# A nanobody against thioredoxin, one swap at a time

The starting design was a 118-residue nanobody that sat against an insect (Neoptera) thioredoxin, leaning mostly on CDR2 and the neighboring framework. Every structure and outcome described here was computed from predicted models of the interface, and none was measured.

Target sequence: MPHLIQDSNDLKNQLKEAGAKLVVIDFFATWCGPCKIIAPRLEELAKEYEGRVVVLKVDVDECEDIAMEYNISSMPTFVFIKGSQQIYSFAGANPEKLADYVEKNA

Starting nanobody: QVQLVESGGGLVQPGGSLRLSCAASGFTFSRRRMTWVRQAPGKGPEWIAVITASGITYRTDSTKGRFTISRDNAKNTLYLQMTSLKPEDTALYYCAKLGVYGGEIDYRGPGTQVTVSS

Predicted structure:
């Protein structure tokens, strides 16, 4: 299931625990309609790839420092990390693109 | 009492630009997150952009970077710079004050009409 990031330390710990697994970070806000629309698809993917993919969620209002670190300006934004390196990033509520990137990199 | 009054709308040709303004009063403008929302005929409301009290901005991907939100805290004014306007941008544009901690709109203005047509 997606993990809601509490602060920078939580994010660092989750990235360490992920090891070599694909990490998908969903940057969202509660006022962002498209973010709400794509959330069920992200949950489906988190369940489908449980144990293989780590799915994290960052509320940009609660974690402004993390959002600034990742230069988030459009929402939703999905950041893909593998082996401690960001390998992809895209903005927009595109459920097919989200699924494709997860499948290709899991 | 909270007031938000939008201005700067009007008729514009495709490819044109407009700057919308929103004059705010009745609250501490500099401490609140502000947003622009649009509503086209027969459609639900669509958030466009948000600016935080600290000036960090977020925008909907759907406008593909054509719209920029900004604020002038000294003038208690919110702006939306719109460029490369398209007919599908035709809508009522209104500014709104977001809640302190939630994603809910606390108050919205009456809006200003933007019509993009030849």
């Amino acid at each position: 299931m997606p993990h809601l990031i509490q602060d920078s330390n939580d994010l660092k710990n989750q990235l360490k625990e992920a090891g070599a697994k694909l990490v998908v970070i969903d940057f969202f806000a509660t006022w962002c309609g498209p973010c709400k629309i794509i959330a069920p698809r992200l949950e489906e993917l988190a369940k489908e790839y449980e144990g293989r993919v780590v799915v994290l969620k960052v509320d940009v209002d609660e974690c402004e420092d993390i959002a600034m670190e990742y230069n988030i300006s459009s929402m939703p934004t999905f950041v893909f990390i593998k082996g401690s390196q960001q390998i992809y990033s895209f903005a927009g509520a595109n459920p097919e693109k989200l699924a494709d990137y997860v499948e290709k990199n899991a | 009492q909270v007031q938000l009054v939008e201005s700067g709308g009007g008729l514009v040709q495709p490819g044109g630009s407009l700057r919308l303004s929103c004059a705010a009063s009745g609250f501490t403008f500099s401490r609140r997150r502000m947003t622009w929302v649009r509503q086209a005929p027969g459609k639900g409301p669509e958030w466009i952009a948000v600016i935080t009290a600290s000036g960090i901005t977020y925008r909907t991907d759907s406008t593909k970077g054509r719209f920029t939100i900004s604020r002038d805290n000294a003038k208690n004014t919110l702006y939306l710079q719109m460029t490369s306007l398209k007919p599908e941008d035709t809508a009522l544009y209104y500014c709104a004050k977001l809640g302190v901690y939630g994603g809910e709109i606390d108050y919205r203005g009456p809006g200003t009409q933007v019509t993009v047509s030849s």

Numbering runs sequentially along each chain, with no antibody scheme applied. Both chains happen to have a D61.

In the starting model, the binder's W47, V50, Y58 and L98 gathered around the target's W31, a loop tryptophan. W47 also reached target C32, P34 and M75. The backbone of binder R59 hydrogen-bonded to the backbone of target S73 and M75, while binder D61 rested on target A91 and G92. Elsewhere, binder R33 formed a salt bridge with target D61, binder S54 and I56 met the helix carrying target E64 and M68, and binder G103 made a backbone hydrogen bond to target T30.

Each mutant was built on the best design so far, called the reference, and compared with it.

## The CDR1 salt bridge and the CDR2 backbone

The R33L swap sharply reduced predicted affinity for the target. In CDR1, R33 had lain against target D61 and paired with its negative charge. Leucine is shorter and uncharged, so it cannot make that salt bridge. This plausibly explains the loss, although the mutant could not be placed on the target with confidence.

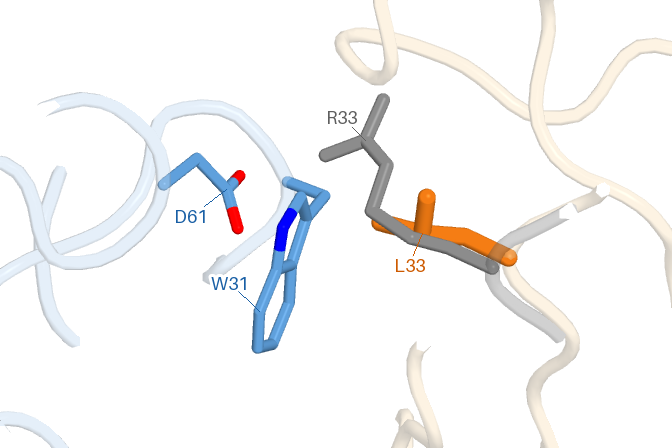
R33L beside target W31 and D61, with the old side chain in gray, the new one in orange and target residues in blue. In every panel, a dashed line is a polar contact in that particular model; the discussion ignores those that don't recur across predictions.

The R59G mutant was expected to bind far less avidly than the reference. R59, in CDR2, had held target S73 and M75 through backbone atoms, which glycine also has, yet no reliable binding pose emerged. Added flexibility may have contributed, but the contacts alone did not explain the result.

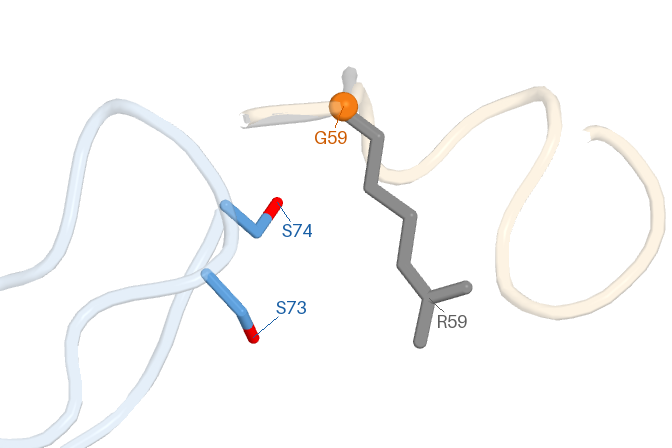
R59G shown with target S73 and S74.

## CDR3 and the contact with target S73

What G99S produced was tighter predicted binding, and this mutant became the reference. Neither glycine nor serine at this CDR3 position kept up any contact with the target. Serine allows fewer backbone conformations and might have steadied the loop, though that is only an inference.

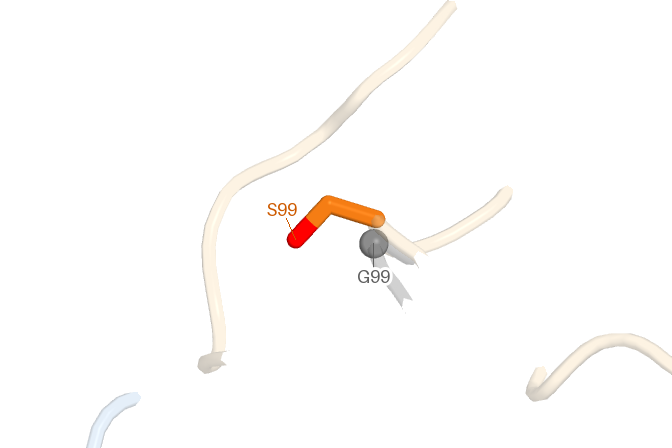
G99S in CDR3, with no target residue near enough to be drawn.

With R59S on the binder, modelled affinity fell far below that of the reference. Serine kept the backbone pairing with target S73, lost the one with M75, and made a backbone hydrogen bond to S74. Binder Y58 and K64 picked up contacts with target S73 and S74, respectively, while binder D61 left target A91. The segment appeared to have settled differently, and the new contacts evidently did not compensate.

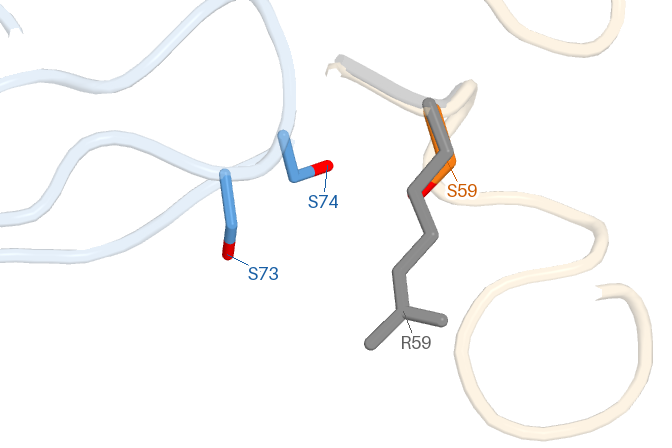
R59S alongside target S73 and S74.

G103N was predicted to be unfavorable for binding. In place of glycine's backbone hydrogen bond to target T30, this CDR3 asparagine hydrogen-bonded to target T30 and D61 and touched W31. Binder R59 and D61 also gained contacts around target S74 and M75. However, binder R33 lost its salt bridge, S54 lost its hydrogen bond to target E64, and W47 came away from target C32. Making room for a side chain here seems to have cost more than it returned.

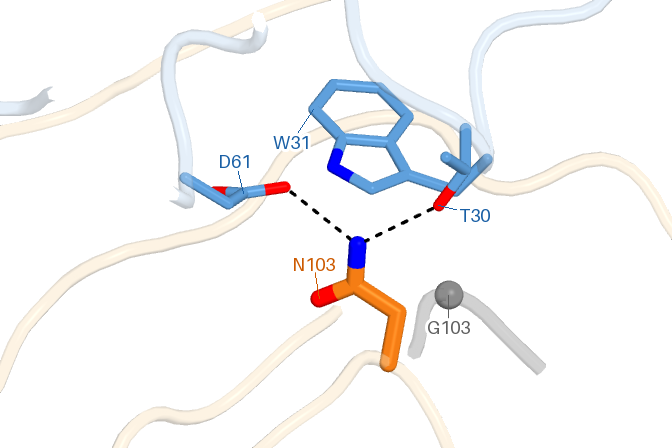
G103N among target T30, W31 and D61.

## CDR2 at the hydrophobic patch beside target W31

Next came Y58L, which greatly diminished predicted binding. The binder's Y58 had nestled against target W31, V60, I72 and M75, a largely nonpolar patch. Leucine is hydrophobic too, but lacks the reach and flat face of the ring, and the mutant had no dependable docked arrangement.

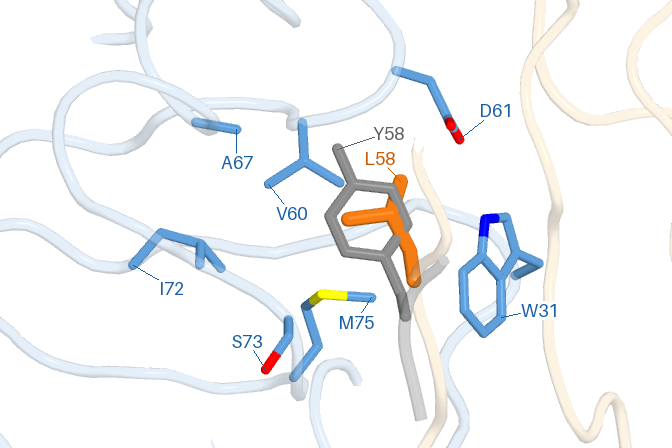
Y58L at the target patch that includes W31, V60, I72 and M75.

The Y58G swap lowered computed affinity by a wide margin. Glycine removed the entire side chain that had covered the patch, and the binder's placement became uncertain. The missing packing was the likely cause.

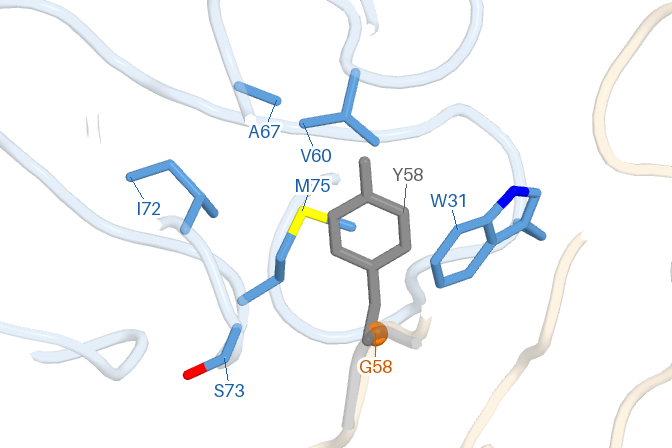
Y58G laid onto the earlier design's pose, near target W31, V60, I72 and M75.

The Y58F mutant was predicted to bind much less avidly than the reference. Phenylalanine still met target W31, V60 and M75, with A67 replacing I72, and binder D61 gained a backbone bond to target M75. Meanwhile, binder S54 lost its hydrogen bond to target E64, and binder L98 lost touch with target W31. Only a hydroxyl had been removed, so an aromatic ring alone appeared insufficient. No hydrogen bond had been seen for that hydroxyl, leaving its exact role unclear.

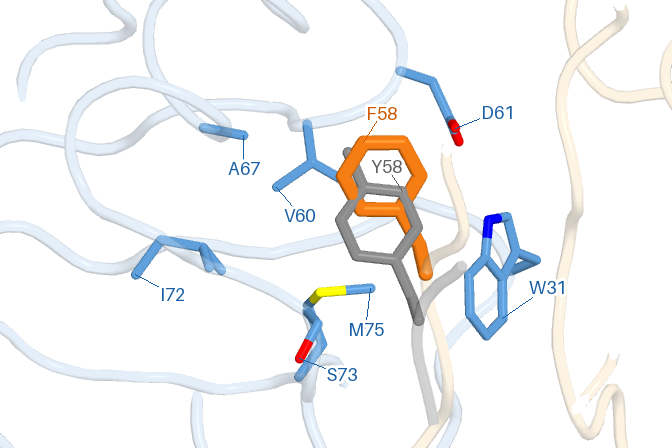
Y58F against target W31, V60, A67, I72 and M75.

## CDR2 along the target's I72 to M75 loop

T57H produced much weaker binding in the prediction. The binder's T57 had only grazed target I72 and S73, yet with histidine there was no trustworthy pose. Such light contacts do not account for the drop. The small, branched threonine may have helped shape the stretch that carries Y58 and R59.

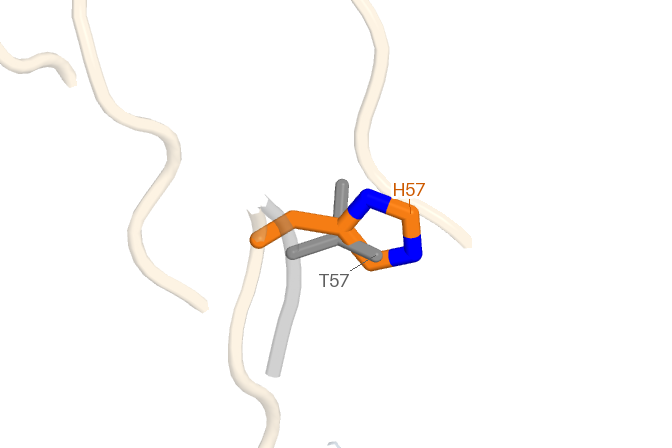
T57H in CDR2, where no target residue lies close enough to be shown.

For R59T, predicted affinity was greatly decreased relative to the reference. Threonine generally suits an extended backbone and could in principle have kept arginine's bonds to target S73 and M75. The modelled complex was too uncertain to show whether it did.

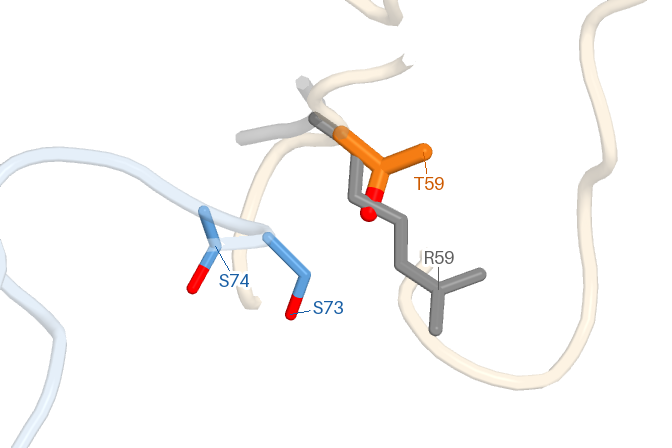
R59T near target S73 and S74.

R59Y was strongly unfavorable for modelled binding. Tyrosine preserved both backbone pairings, with target S73 and M75, and added a backbone hydrogen bond to S74. The contacts therefore did not explain the loss, which suggested that arginine contributed something beyond its backbone.

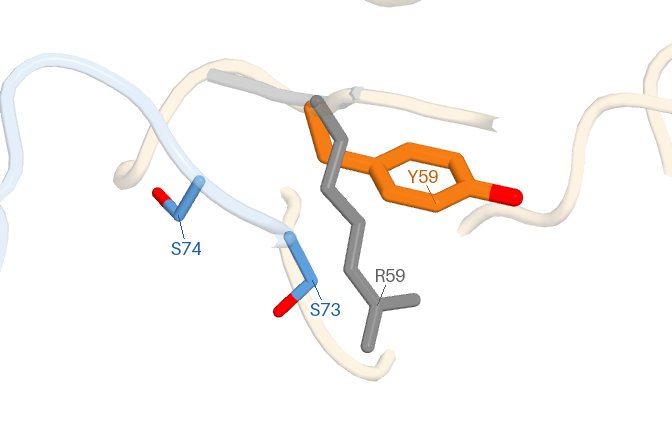
R59Y next to target S73 and S74.

When Y58H was examined, predicted binding was greatly diminished. Histidine offered a smaller, more polar ring to the patch formed by target W31, V60, I72 and M75, and no convincing pose resulted. Together with leucine, glycine and phenylalanine, it pointed to a site that favored the whole tyrosine side chain.

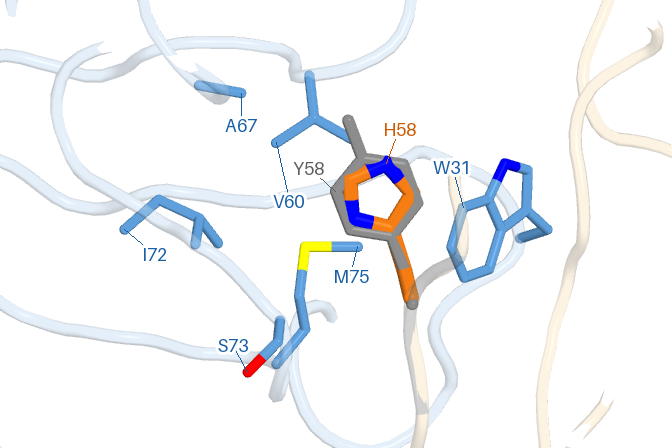
Y58H superimposed on the earlier design's pose, with target W31, V60, I72 and M75 nearby.

The R59N swap cut predicted affinity steeply. Asparagine is polar but has neither the length nor the charge of arginine. The mutant could not be positioned reliably, so the fate of the bonds to target S73 and M75 was unknown, and the reference still carried only G99S.

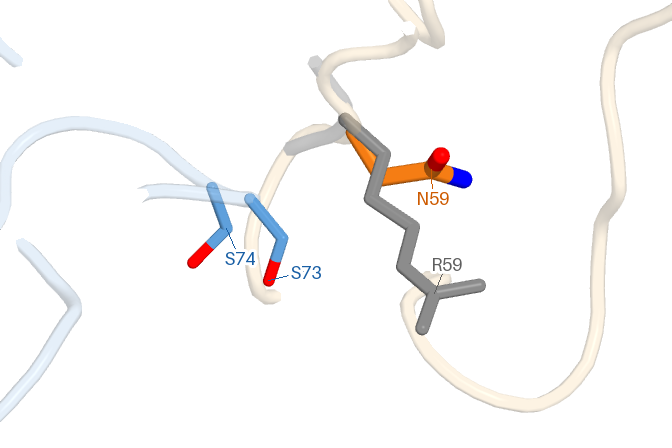
R59N viewed with target S73 and S74.

## The target's E64 helix and neighboring loops

The I56M mutant was expected to bind more avidly than the reference, and the swap was carried forward with G99S. Like isoleucine, this CDR2 methionine lay against target E64 and M68, while a new hydrogen bond appeared between binder T52 and target E64. A longer, unbranched side chain may have fitted the helix surface more comfortably while keeping the contact hydrophobic.

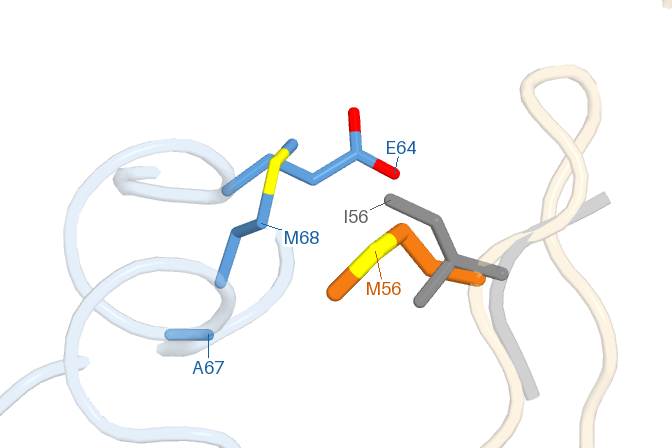
I56M facing target E64, A67 and M68.

What R33F produced was far weaker computed binding. Phenylalanine still touched target D61 but could not form the salt bridge. The hydrogen bonds from binder T52 to target E64 and from binder G103 to target T30 disappeared as well. With both leucine and phenylalanine faring badly, the positive charge looked like the important feature of R33.

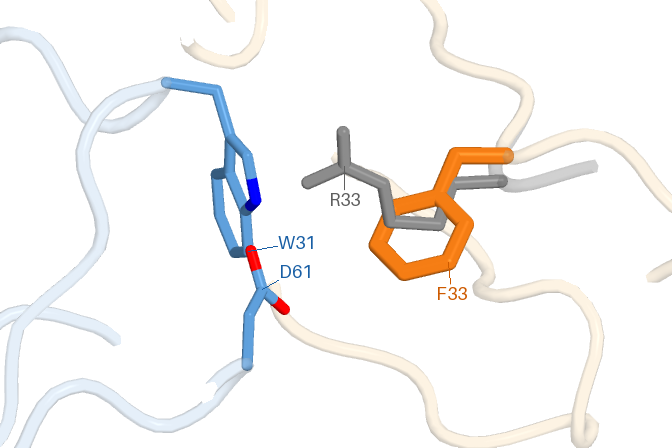
R33F beside target W31 and D61.

With R59Q on the binder, predicted affinity dropped far below the reference. As with serine, the backbone held on to target S73 and bonded to S74 instead of M75, and binder K64 came against target S74. Binder W47, Y58 and D61 lost contacts that the reference made with target M75, A67 and A91, respectively. Even a fairly long polar side chain did not stand in for arginine.

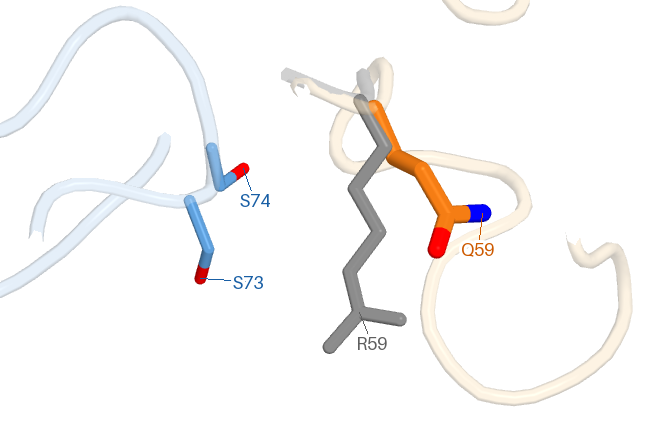
R59Q alongside target S73 and S74.

T52L was favorable for predicted binding, making T52L/I56M/G99S the reference. This CDR2 leucine gave up threonine's hydrogen bond to target E64 and rested against that residue instead, while binder M56 let go of it. Farther along, binder Y58 gained contact with target S73, and binder D61 paired its backbone with that of target M75. Hydrogen bonds at a protein surface compete with water, so trading one for packing and a better overall seating may have been worthwhile.

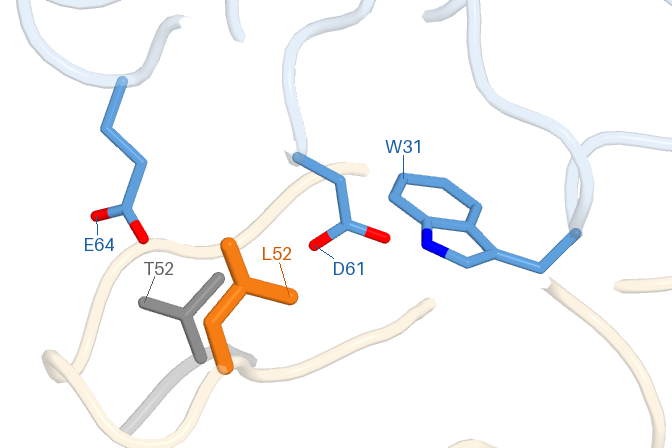
T52L with target W31, D61 and E64.

## The target loops at S73 and T30

R59Y was examined again on this new reference, and predicted binding was diminished, though less severely than before. Tyrosine again kept the backbone bonds to target S73 and M75. However, binder D61 lost its backbone bond to target M75, and binder R33 no longer packed against target D61. The side chain at position 59 may thus have influenced how other parts of the binder sat.

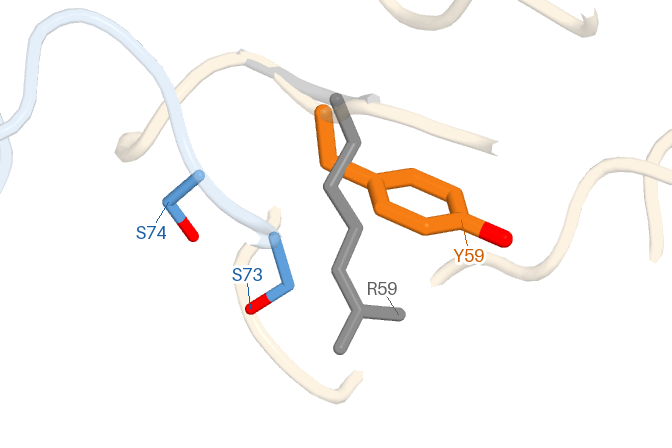
R59Y shown near target S73 and S74.

The G103L swap greatly reduced modelled affinity. Leucine leaned on target T30 without glycine's backbone hydrogen bond. The contacts that had arrived with T52L, binder Y58 with target S73 and binder D61 with target M75, were also lost. Both a polar and a nonpolar side chain at position 103 had disturbed distant contacts, suggesting that glycine's small size or backbone freedom mattered.

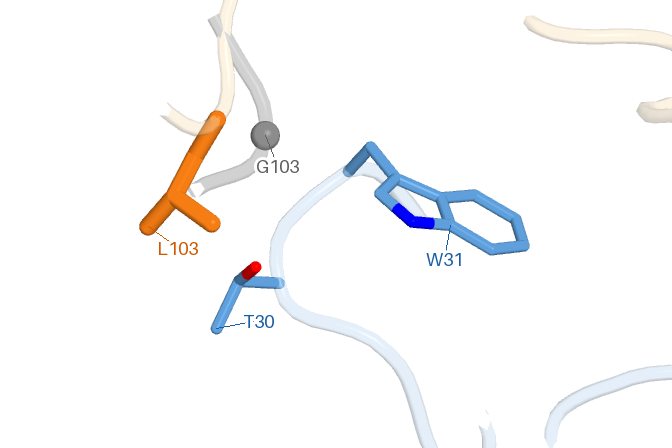
G103L next to target T30 and W31.

## The interface as a whole

The best design was T52L/I56M/G99S. It was predicted to bind far better than the starting nanobody, and its interface was modelled with confidence.

Final nanobody: QVQLVESGGGLVQPGGSLRLSCAASGFTFSRRRMTWVRQAPGKGPEWIAVILASGMTYRTDSTKGRFTISRDNAKNTLYLQMTSLKPEDTALYYCAKLSVYGGEIDYRGPGTQVTVSS

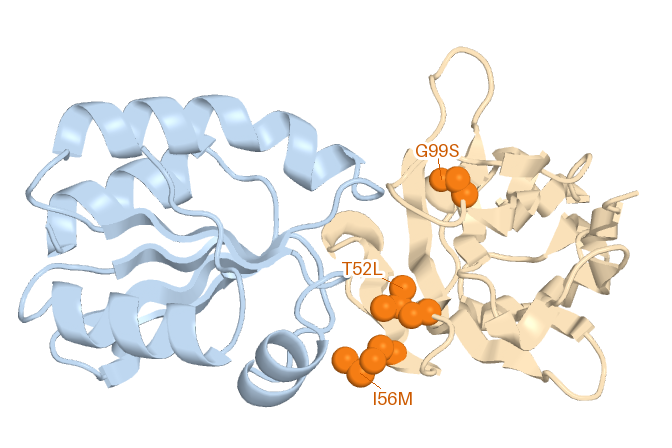
The whole final complex, with the target in pale blue, the binder in pale orange and the side chains changed by T52L/I56M/G99S as orange spheres.

For this thioredoxin, the predictions favored a binder that surrounds target W31 with aromatic and hydrophobic side chains, here W47, V50, Y58 and L98. Only position 58 was varied among these, and it needed tyrosine. They also favored arginine at binder position 33, opposite target D61, and arginine at 59, where the backbone pairs with target S73 and M75 and the side chain mattered for reasons the contacts left open. Threonine at 57 and glycine at 103 were best left in place.

The predicted gains came from leucine at binder position 52 and methionine at 56, facing target E64 and M68, and from serine at 99, away from direct contact. The changes to avoid were removing the charge at 33, replacing R59 or Y58 even with a similar residue, and adding bulk at 57 or 103. Extra contacts at the swapped residue were a poor guide on their own, since they could come with losses elsewhere in the interface.